The target was an Rrf2 family transcriptional regulator from Chloroflexota.

Target sequence: MIRVKRRTDYAIRILLTLAKHTGEKRLSGKALQDECNVPQAFFRRIVADLARLGLVETISGPHGGVRLALPLREITLRQIVEGLEGPVALSECLLEHSTCPFGDACPVRPWWQHAQDALLQNLERASLDKLLDGVLPLVEDEA

Starting antibody Fv, numbered sequentially along each chain: VH: QVQLVESGGGLVKPGGSLRLSCAASGFTFSDYSMTWIRQAPGQGLEWVSYISDDSSYIYYADSVKGRFTISRDNAKNSLFLQMNSLRVEDTAVYYCARYSVKKGLDVWGQGTTVTVSS VL: DIQMTQSPSSLSASVGDRVTITCRASQSIIDYLNWYQQKPGKAPKLLIYAASSLQSGVPSRFSGSGSGTDFTLTISSLQPEDFATYYCQQYFQASRVTFGQGTRLEIK

The predicted pose of the binder on its target:
């Protein structure tokens, strides 16, 4: 069964909460945690990971806080998912150095590759501004 | 066609100032974040500054922070770099480049040369 | 900052050779990596984006591979016009892109 991890869902929640408070204003860690309703056991680690990924900025001290590090259209679901969970792979045979029993002649691998490419393309188009505005995904043919 | 054209380079003494401009055409300038990249003679490429599409996010390399100011005028499709307190180490070709999420820095200008010497 | 380390710093090869240039990031950048070609007196030209995607108008002898921290640019059959300096560049952090130090490719 394919699904993102709970910590990734929490990270998306944190980022969407910050997206509602756009601009140079920072939210305190407490205000952010309270608004996004993320358990304290996860919160600080996720914020640290998001800062490491360059998606948020944190400033220590009594006037510090958390804010987005990039404009809404430059933060995508792909960055969040692959940044926190590593590269998306729908099948073991799509991983680098995979040991597929059929080798290069595998009749299934091209179909997995196509499905993965479509998934990643969709996640890359899902920028934070579209998520905040409730824009629904579109199905497009690639030329 | 998508194009970026830099101008405003020249010869200046240490401590002096220059203002670089970058004119954009062939795309919706206000939809894109922009960068300045420089290349000293015989050296590699060095990131200088970033400005978001609406100017809400501005970042500088440590070597220029406090001396350089990036700005943009979306109504005029123009990007700027105000360079103050210039040093010999700032001698370089300065490129403006467009940032896209899909392709990174996908469109570059041809560069404008800044020479800082006595 | 994400540091990008290229190898080698220079190399010489003959027309028709297969050439490989490597790039290592100091932390995972997923596949947000570009390869540029720069000829003397010219602006850098995008060859490969997203680690492996060929930019429009770039010959198919150029290819890119890798993800995470280790990346490779390959020229399958070197041509005389491929004399240039090549740079890798991460755009995983849009607000602070960084470049490898460059690889100068000389053709015999």
């Amino acid at each position: 069964m394919i699904r993102v991890k709970r910590r990734t869902d929490y990270a998306i929640r944190i980022l969407l909460t910050l997206a509602k408070h756009t601009g140079e204003k920072r939210l305190s860690g407490k205000a952010l945690q309270d608004e996004c309703n993320v358990p304290q056991a996860f919160f600080r680690r996720i914020v640290a990971d998001l800062a490491r990924l360059g998606l948020v900025e944190t400033i220590s001290g009594p006037h510090g806080g958390v804010r987005l590090a990039l404009p809404l259209r430059e933060i995508t679901l792909r960055q969040i998912v692959e940044g926190l969970e590593g590269p998306v792979a729908l099948s073991e045979c799509l991983l680098e150095h995979s040991t597929c029993p059929f080798g290069d002649a595998c009749p299934v691998r091209p179909w997995w590759q196509h499905a993965q490419d479509a998934l990643l393309q969709n996640l890359e188009r899902a920028s934070l501004d579209k998520l905040l505005d409730g824009v629904l995904p579109l199905v497009e043919d690639e030329a | 066609q998508v194009q970026l054209v830099e101008s405003g380079g020249g010869l200046v003494k240490p401590g002096g100032s220059l203002r670089l401009s970058c004119a954009a055409s062939g795309f919706t300038f206000s939809d894109y974040s922009m960068t300045w990249i420089r290349q000293a003679p015989g050296q590699g490429l060095e990131w200088v500054s970033y400005i978001s599409d609406d100017s809400s996010y501005i970042y500088y390399a440590d070597s220029v922070k406090g001396r350089f100011t990036i700005s943009r005028d979306n109504a005029k499709n123009s990007l700027f770099l105000q360079m103050n307190s210039l040093r010999v180490e700032d001698t370089a070709v300065y490129y403006c480049a467009r940032y896209s999420v899909k392709k990174g820095l996908d469109v570059w200008g041809q560069g404008t040369t800044v020479t800082v010497s006595s | 900052d994400i540091q990008m380390t290229q190898s080698p710093s220079s190399l010489s090869a003959s027309v028709g050779d297969r050439v490989t240039i490597t790039c290592r990031a100091s932390q995972s950048i997923i596949d947000y990596l570009n390869w540029y070609q720069q000829k003397p007196g010219k602006a850098p030209k995008l060859l490969i984006y997203a680690a492996s995607s060929l930019q429009s108008g770039v010959p198919s002898r150029f290819s890119g591979s890798g993800s995470g921290t280790d990346f490779t640019l390959t020229i399958s059959s070197l041509q005389p016009e491929d004399f240039a300096t090549y740079y890798c560049q991460q755009y995983f952090q849009a607000s602070r892109v960084t470049f490898g130090q460059g690889t100068r490719l000389e053709i015999k």

Every structure and effect on binding described here was computed, and none was measured.

The first variant changed VL Ser95 to Asn, in CDR-L3, and was predicted to boost binding. Serine had only grazed target Leu70, whereas asparagine rested against it, so the extra reach probably improved the fit. This variant became the template, the design on which further mutations were made.

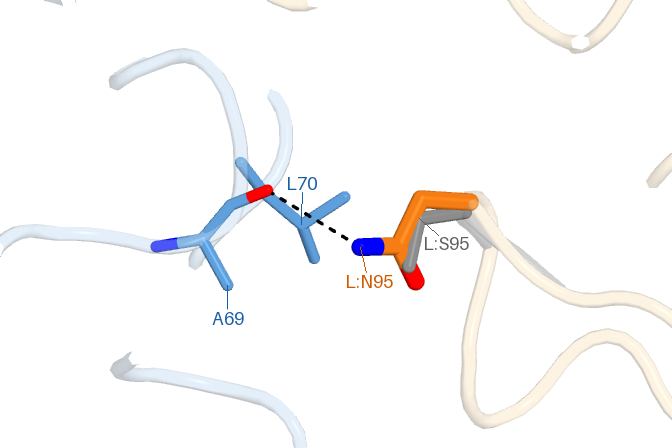
VL Ser95 to Asn near target Ala69 and Leu70, with the old side chain gray, the new one orange and the target blue. Dashes in these pictures mark polar contacts in a single prediction; some don't hold up in repeat predictions, and the text doesn't count them.

Next came VH Val101 to Ala, in CDR-H3, together with VL Asn95 to Arg. Predicted binding diminished sharply. Valine had lain against target Glu74 and asparagine against target Leu70, but the variant could not be placed reliably. Either shrinking one side chain or adding length and charge to the other could have been responsible.

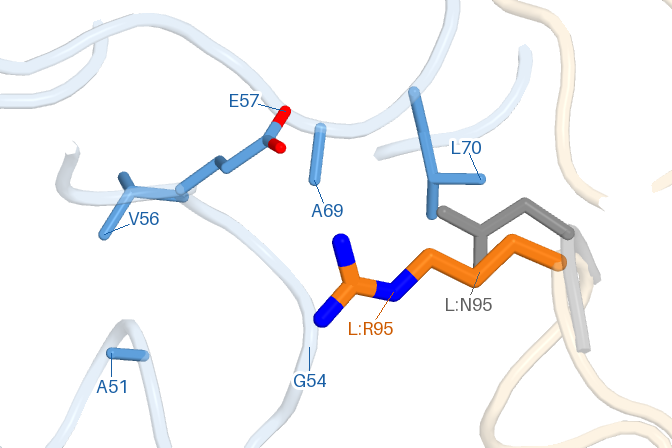
VL Asn95 to Arg amid target Ala51, Gly54, Val56, Glu57, Ala69 and Leu70.

Pairing VH Val101 to Phe with VL Phe92 to Trp was predicted to diminish binding greatly. The phenylalanine left target Glu74 for Thr76, Gln79 and Glu124, while the tryptophan kept target Leu53 and added Gln79 and Gly83. Touching more of the target did not help. Perhaps the bulk disturbed the fit, though neither mutation could be singled out.

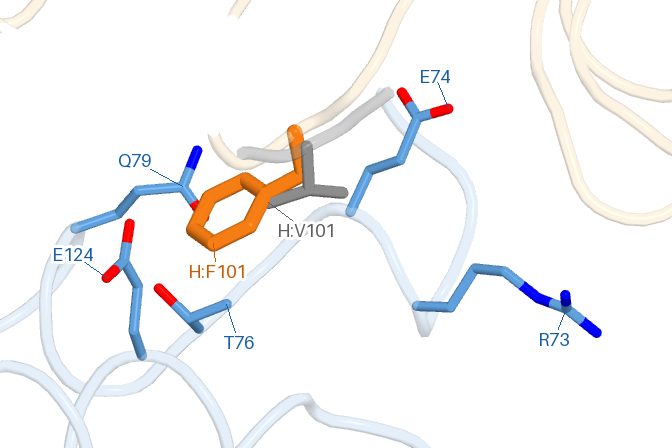
VH Val101 to Phe with target Arg73, Glu74, Thr76, Gln79 and Glu124.

On its own, VH Val101 to Ser diminished predicted binding. Serine still touched target Glu74, but it is smaller and more polar, and valine's branched hydrocarbon probably covered that surface better.

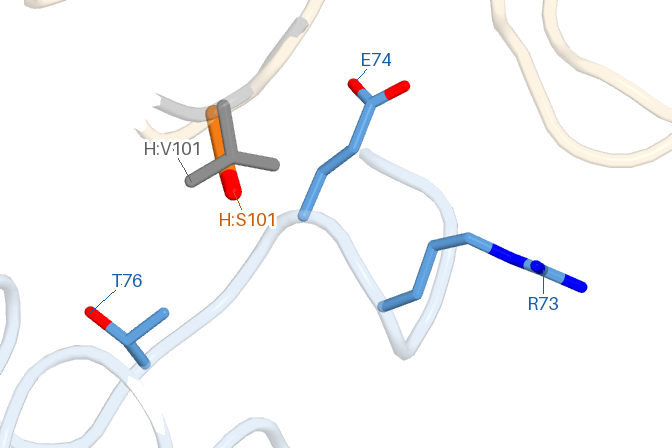
VH Val101 to Ser beside target Arg73, Glu74 and Thr76.

VH Tyr59 to Arg, in CDR-H2, was then combined with VH Tyr99 to Trp, in CDR-H3, and binding was predicted to diminish steeply. Tyr59 had leaned on target Glu57 and hydrogen-bonded to both that residue and the backbone of target Ala69. Arginine held no lasting contact, despite the nearby negative charge. Tryptophan stayed against target Glu74 as Tyr99 had, making position 59 the likelier, though unproven, cause.

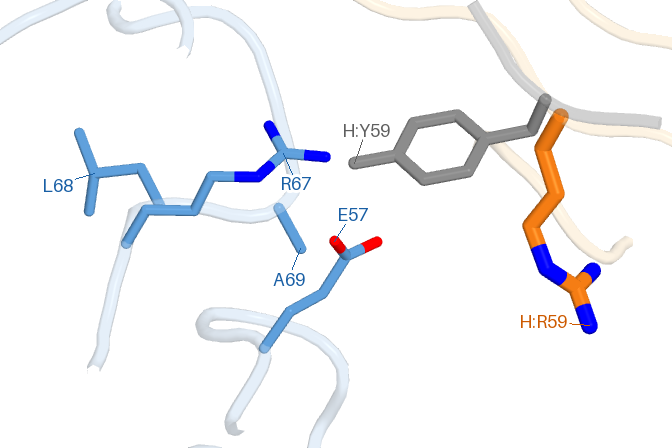
VH Tyr59 to Arg near target Glu57, Arg67, Leu68 and Ala69.

A variant carrying VH Ser52 to Ile and VH Tyr59 to Phe, both in CDR-H2, was predicted to diminish binding severely. No dependable arrangement of the complex emerged. Phenylalanine lacks the hydroxyl tyrosine uses for hydrogen bonding, and isoleucine may have been too large where serine had nestled against target Pro71. Their effects could not be separated.

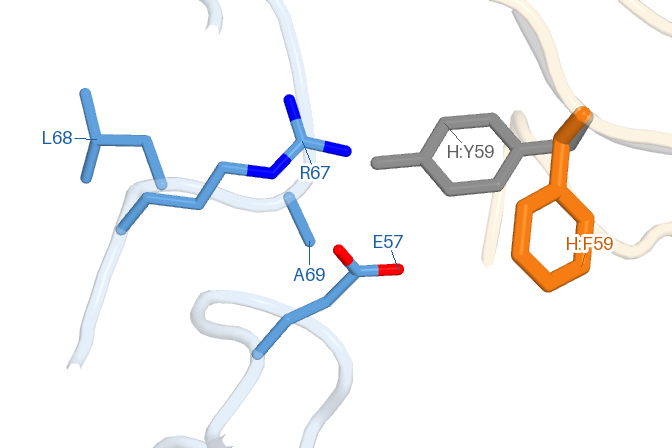
VH Tyr59 to Phe, overlaid on the template's pose, with target Glu57, Arg67, Leu68 and Ala69.

Back in CDR-L3, VL Gln93 to Tyr was predicted to diminish binding. In the template, glutamine only brushed target Arg52, Leu53 and Gly54. Tyrosine pressed against them and hydrogen-bonded to the backbone of Arg52, so the contacts did not explain the loss.

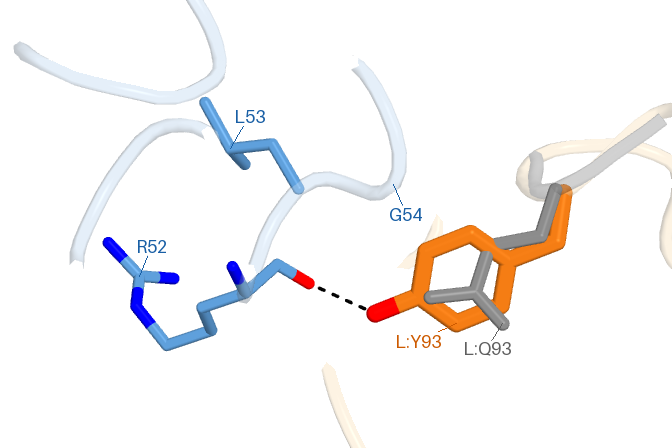
VL Gln93 to Tyr beside target Arg52, Leu53 and Gly54.

With VH Ser33 to Pro, in CDR-H1, predicted binding diminished drastically. Serine had hydrogen-bonded to target Glu74, and the variant had no convincing position on the target. Proline cannot donate such a bond and may also have strained the loop.

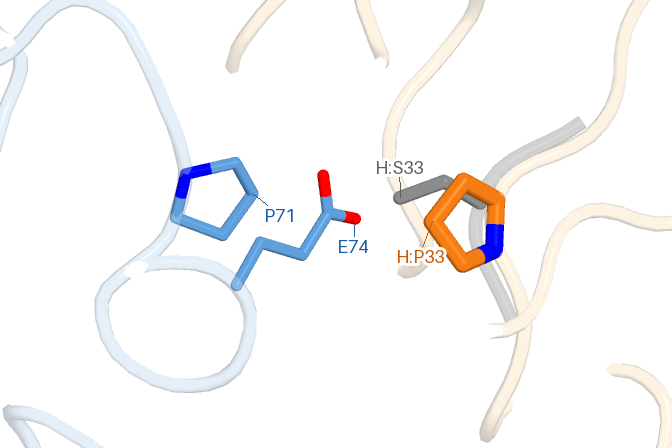
VH Ser33 to Pro near target Pro71 and Glu74.

At the same position, VH Ser33 to Arg was also predicted to diminish binding greatly, again leaving the placement uncertain. Arginine could in principle pair with target Glu74, but it is far longer than serine. Both replacements suggested a need for a small hydrogen-bond donor here.

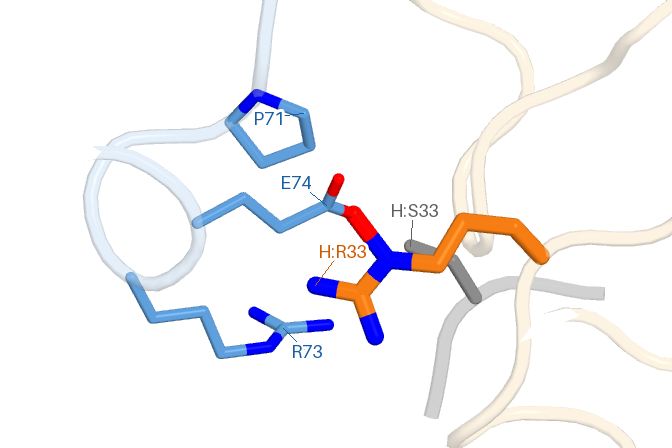
VH Ser33 to Arg with target Pro71, Arg73 and Glu74.

Changing VH Tyr99 to His left predicted binding essentially unchanged. Histidine lay against target Glu74 as tyrosine had, suggesting that a smaller ring could do the same job. The template kept its tyrosine.

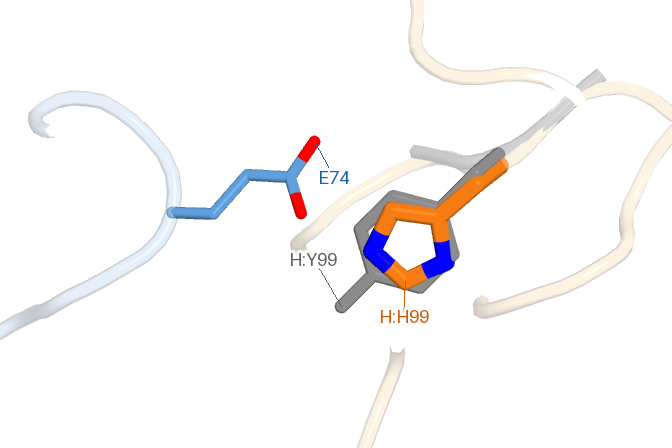
VH Tyr99 to His next to target Glu74.

For VH Tyr57 to Ala, in CDR-H2, binding was predicted to diminish markedly. The tyrosine had stretched along target Arg67, Leu68, Ala69, Leu70 and Pro71. A methyl group could hardly cover that largely nonpolar stretch, which may be why the complex no longer had a reliable pose.

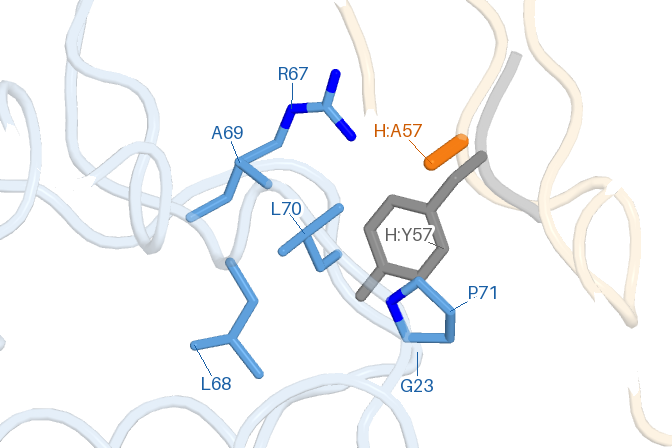
VH Tyr57 to Ala with target Gly23 and the stretch from Arg67 to Pro71.

In the same loop, VH Asp53 to Tyr was predicted to boost binding. Aspartate had formed a salt bridge with target Arg73. Tyrosine instead lay against target Pro71 and Arg73 and hydrogen-bonded to the arginine's backbone, while VH Asp31 lost its own backbone hydrogen bond with that residue. Aromatic rings sit well against proline and arginine, which plausibly outweighed the losses. This variant became the template.

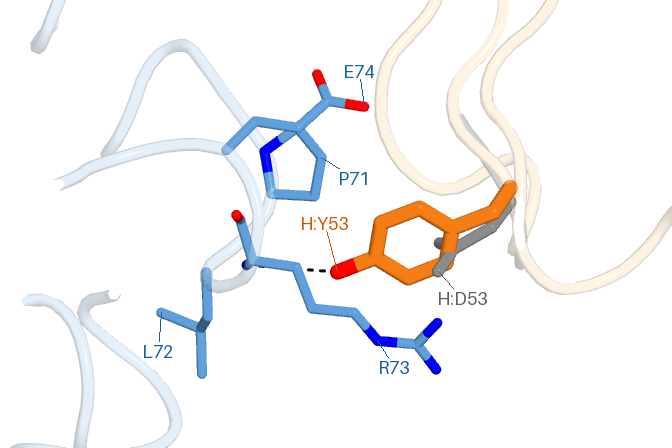
VH Asp53 to Tyr beside target Pro71, Leu72, Arg73 and Glu74.

VH Tyr57 to Ile, made together with VL Ala94 to Leu in CDR-L3, greatly diminished predicted binding. The variant could not be positioned with confidence. Isoleucine lacks the flat ring that had covered the target stretch around Leu70, and leucine added bulk where alanine had merely skimmed target Leu70 and Glu74. Either could have done the damage.

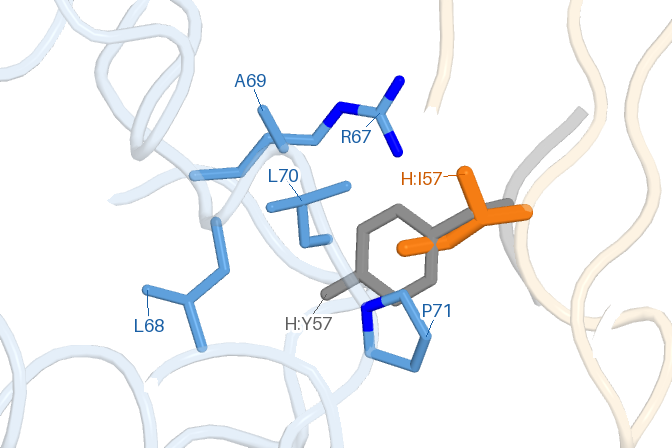
VH Tyr57 to Ile along target Arg67 to Pro71.

VH Ser30 to Lys, in CDR-H1, made no appreciable difference to predicted binding. Both side chains had only glancing contact with target Arg73, so the position was probably too peripheral to matter. Serine was retained.

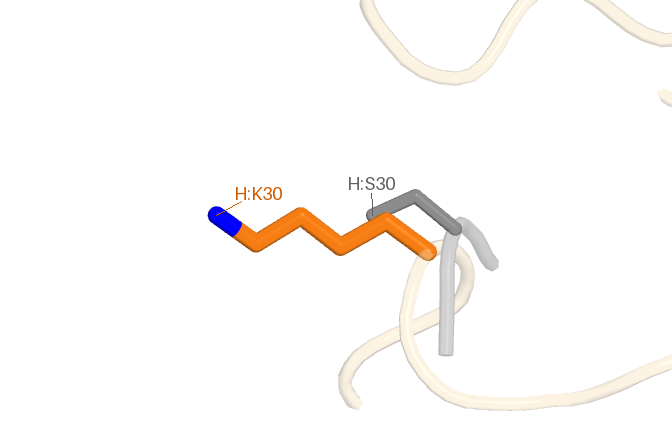
VH Ser30 to Lys, with no target residue near enough to be drawn.

Combining VL Phe92 to Leu with VL Ala94 to Pro was predicted to boost binding. Leucine preserved the nonpolar contact with target Leu53, and proline settled against target Leu70, which alanine had hardly reached. VL Ile30 also gained contact with target Gly83. A smaller side chain and a stiffer CDR-L3 may have allowed a closer fit, but the credit belonged to the pair, and both entered the template.

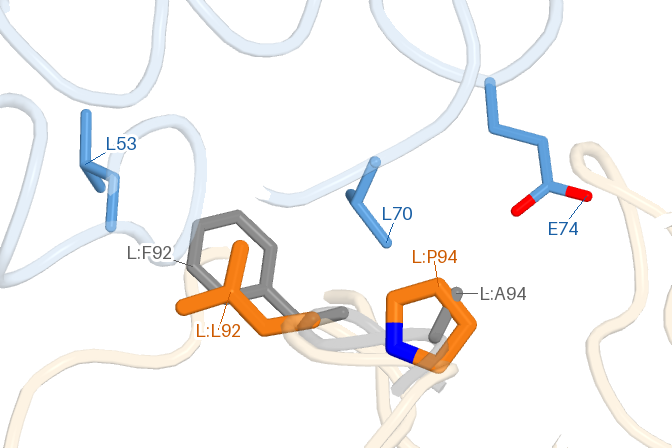
VL Phe92 to Leu and VL Ala94 to Pro with target Leu53, Leu70 and Glu74.

With VH Tyr57 to Gln, binding was predicted to diminish. Glutamine kept target Leu70 and Pro71 but lost Leu68 and Ala69. VL Asn95 gained a hydrogen bond to the backbone of target Ala69, which apparently did not make up for the missing ring.

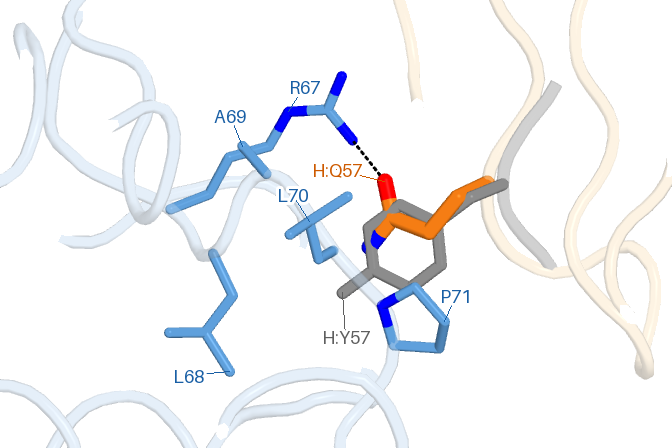
VH Tyr57 to Gln along target Arg67 to Pro71.

The best design overall therefore carried VH Asp53 to Tyr, VL Phe92 to Leu, VL Ala94 to Pro and VL Ser95 to Asn. It was predicted to bind far better than the starting antibody, with moderate confidence in the modelled interface.

Final sequence: VH: QVQLVESGGGLVKPGGSLRLSCAASGFTFSDYSMTWIRQAPGQGLEWVSYISYDSSYIYYADSVKGRFTISRDNAKNSLFLQMNSLRVEDTAVYYCARYSVKKGLDVWGQGTTVTVSS VL: DIQMTQSPSSLSASVGDRVTITCRASQSIIDYLNWYQQKPGKAPKLLIYAASSLQSGVPSRFSGSGSGTDFTLTISSLQPEDFATYYCQQYLQPNRVTFGQGTRLEIK

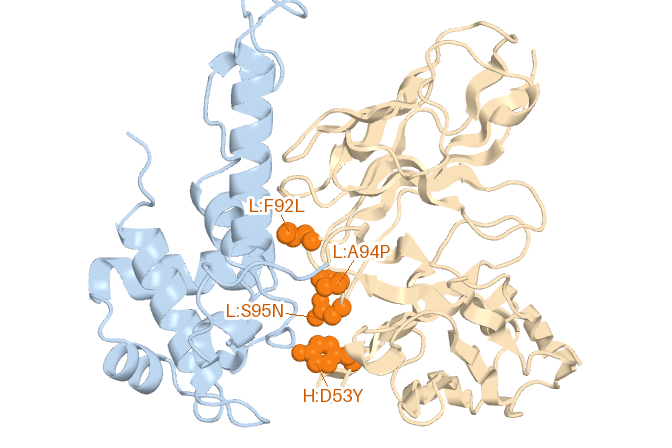
The whole final complex, with the target pale blue, the antibody pale orange and the mutated side chains as orange spheres.

Taken together, the predictions favored aromatic rings along the target stretch from Leu68 to Arg73. VH Tyr57 covered Leu68 through Pro71, and VH Tyr53 lay on Pro71 and Arg73, with the small VH Ser52 also touching Pro71. VH Tyr59 supplied hydrogen bonds to target Glu57 and the Ala69 backbone. Around target Glu74, the favored arrangement had hydrogen bonds from VH Ser33 and Tyr50, valine at VH 101, and tyrosine or histidine at VH 99.

On the VL side, the predictions favored modestly sized side chains, with Leu92 on target Leu53, Pro94 and Asn95 on target Leu70, and Gln93 bonding to the target Arg52 backbone. The interface also kept salt bridges from VH Asp31 to target Arg73 and from VL Asp31 to target Arg78, though neither aspartate was mutated.

The predictions argued against losing the ring at VH 57, placing proline or arginine at VH 33, and putting serine at VH 101 or tyrosine at VL 93. Replacing VH Tyr59 also looked risky, although it was only tried alongside other mutations. Neither an opposite charge nor a wider contact was enough by itself to boost predicted binding.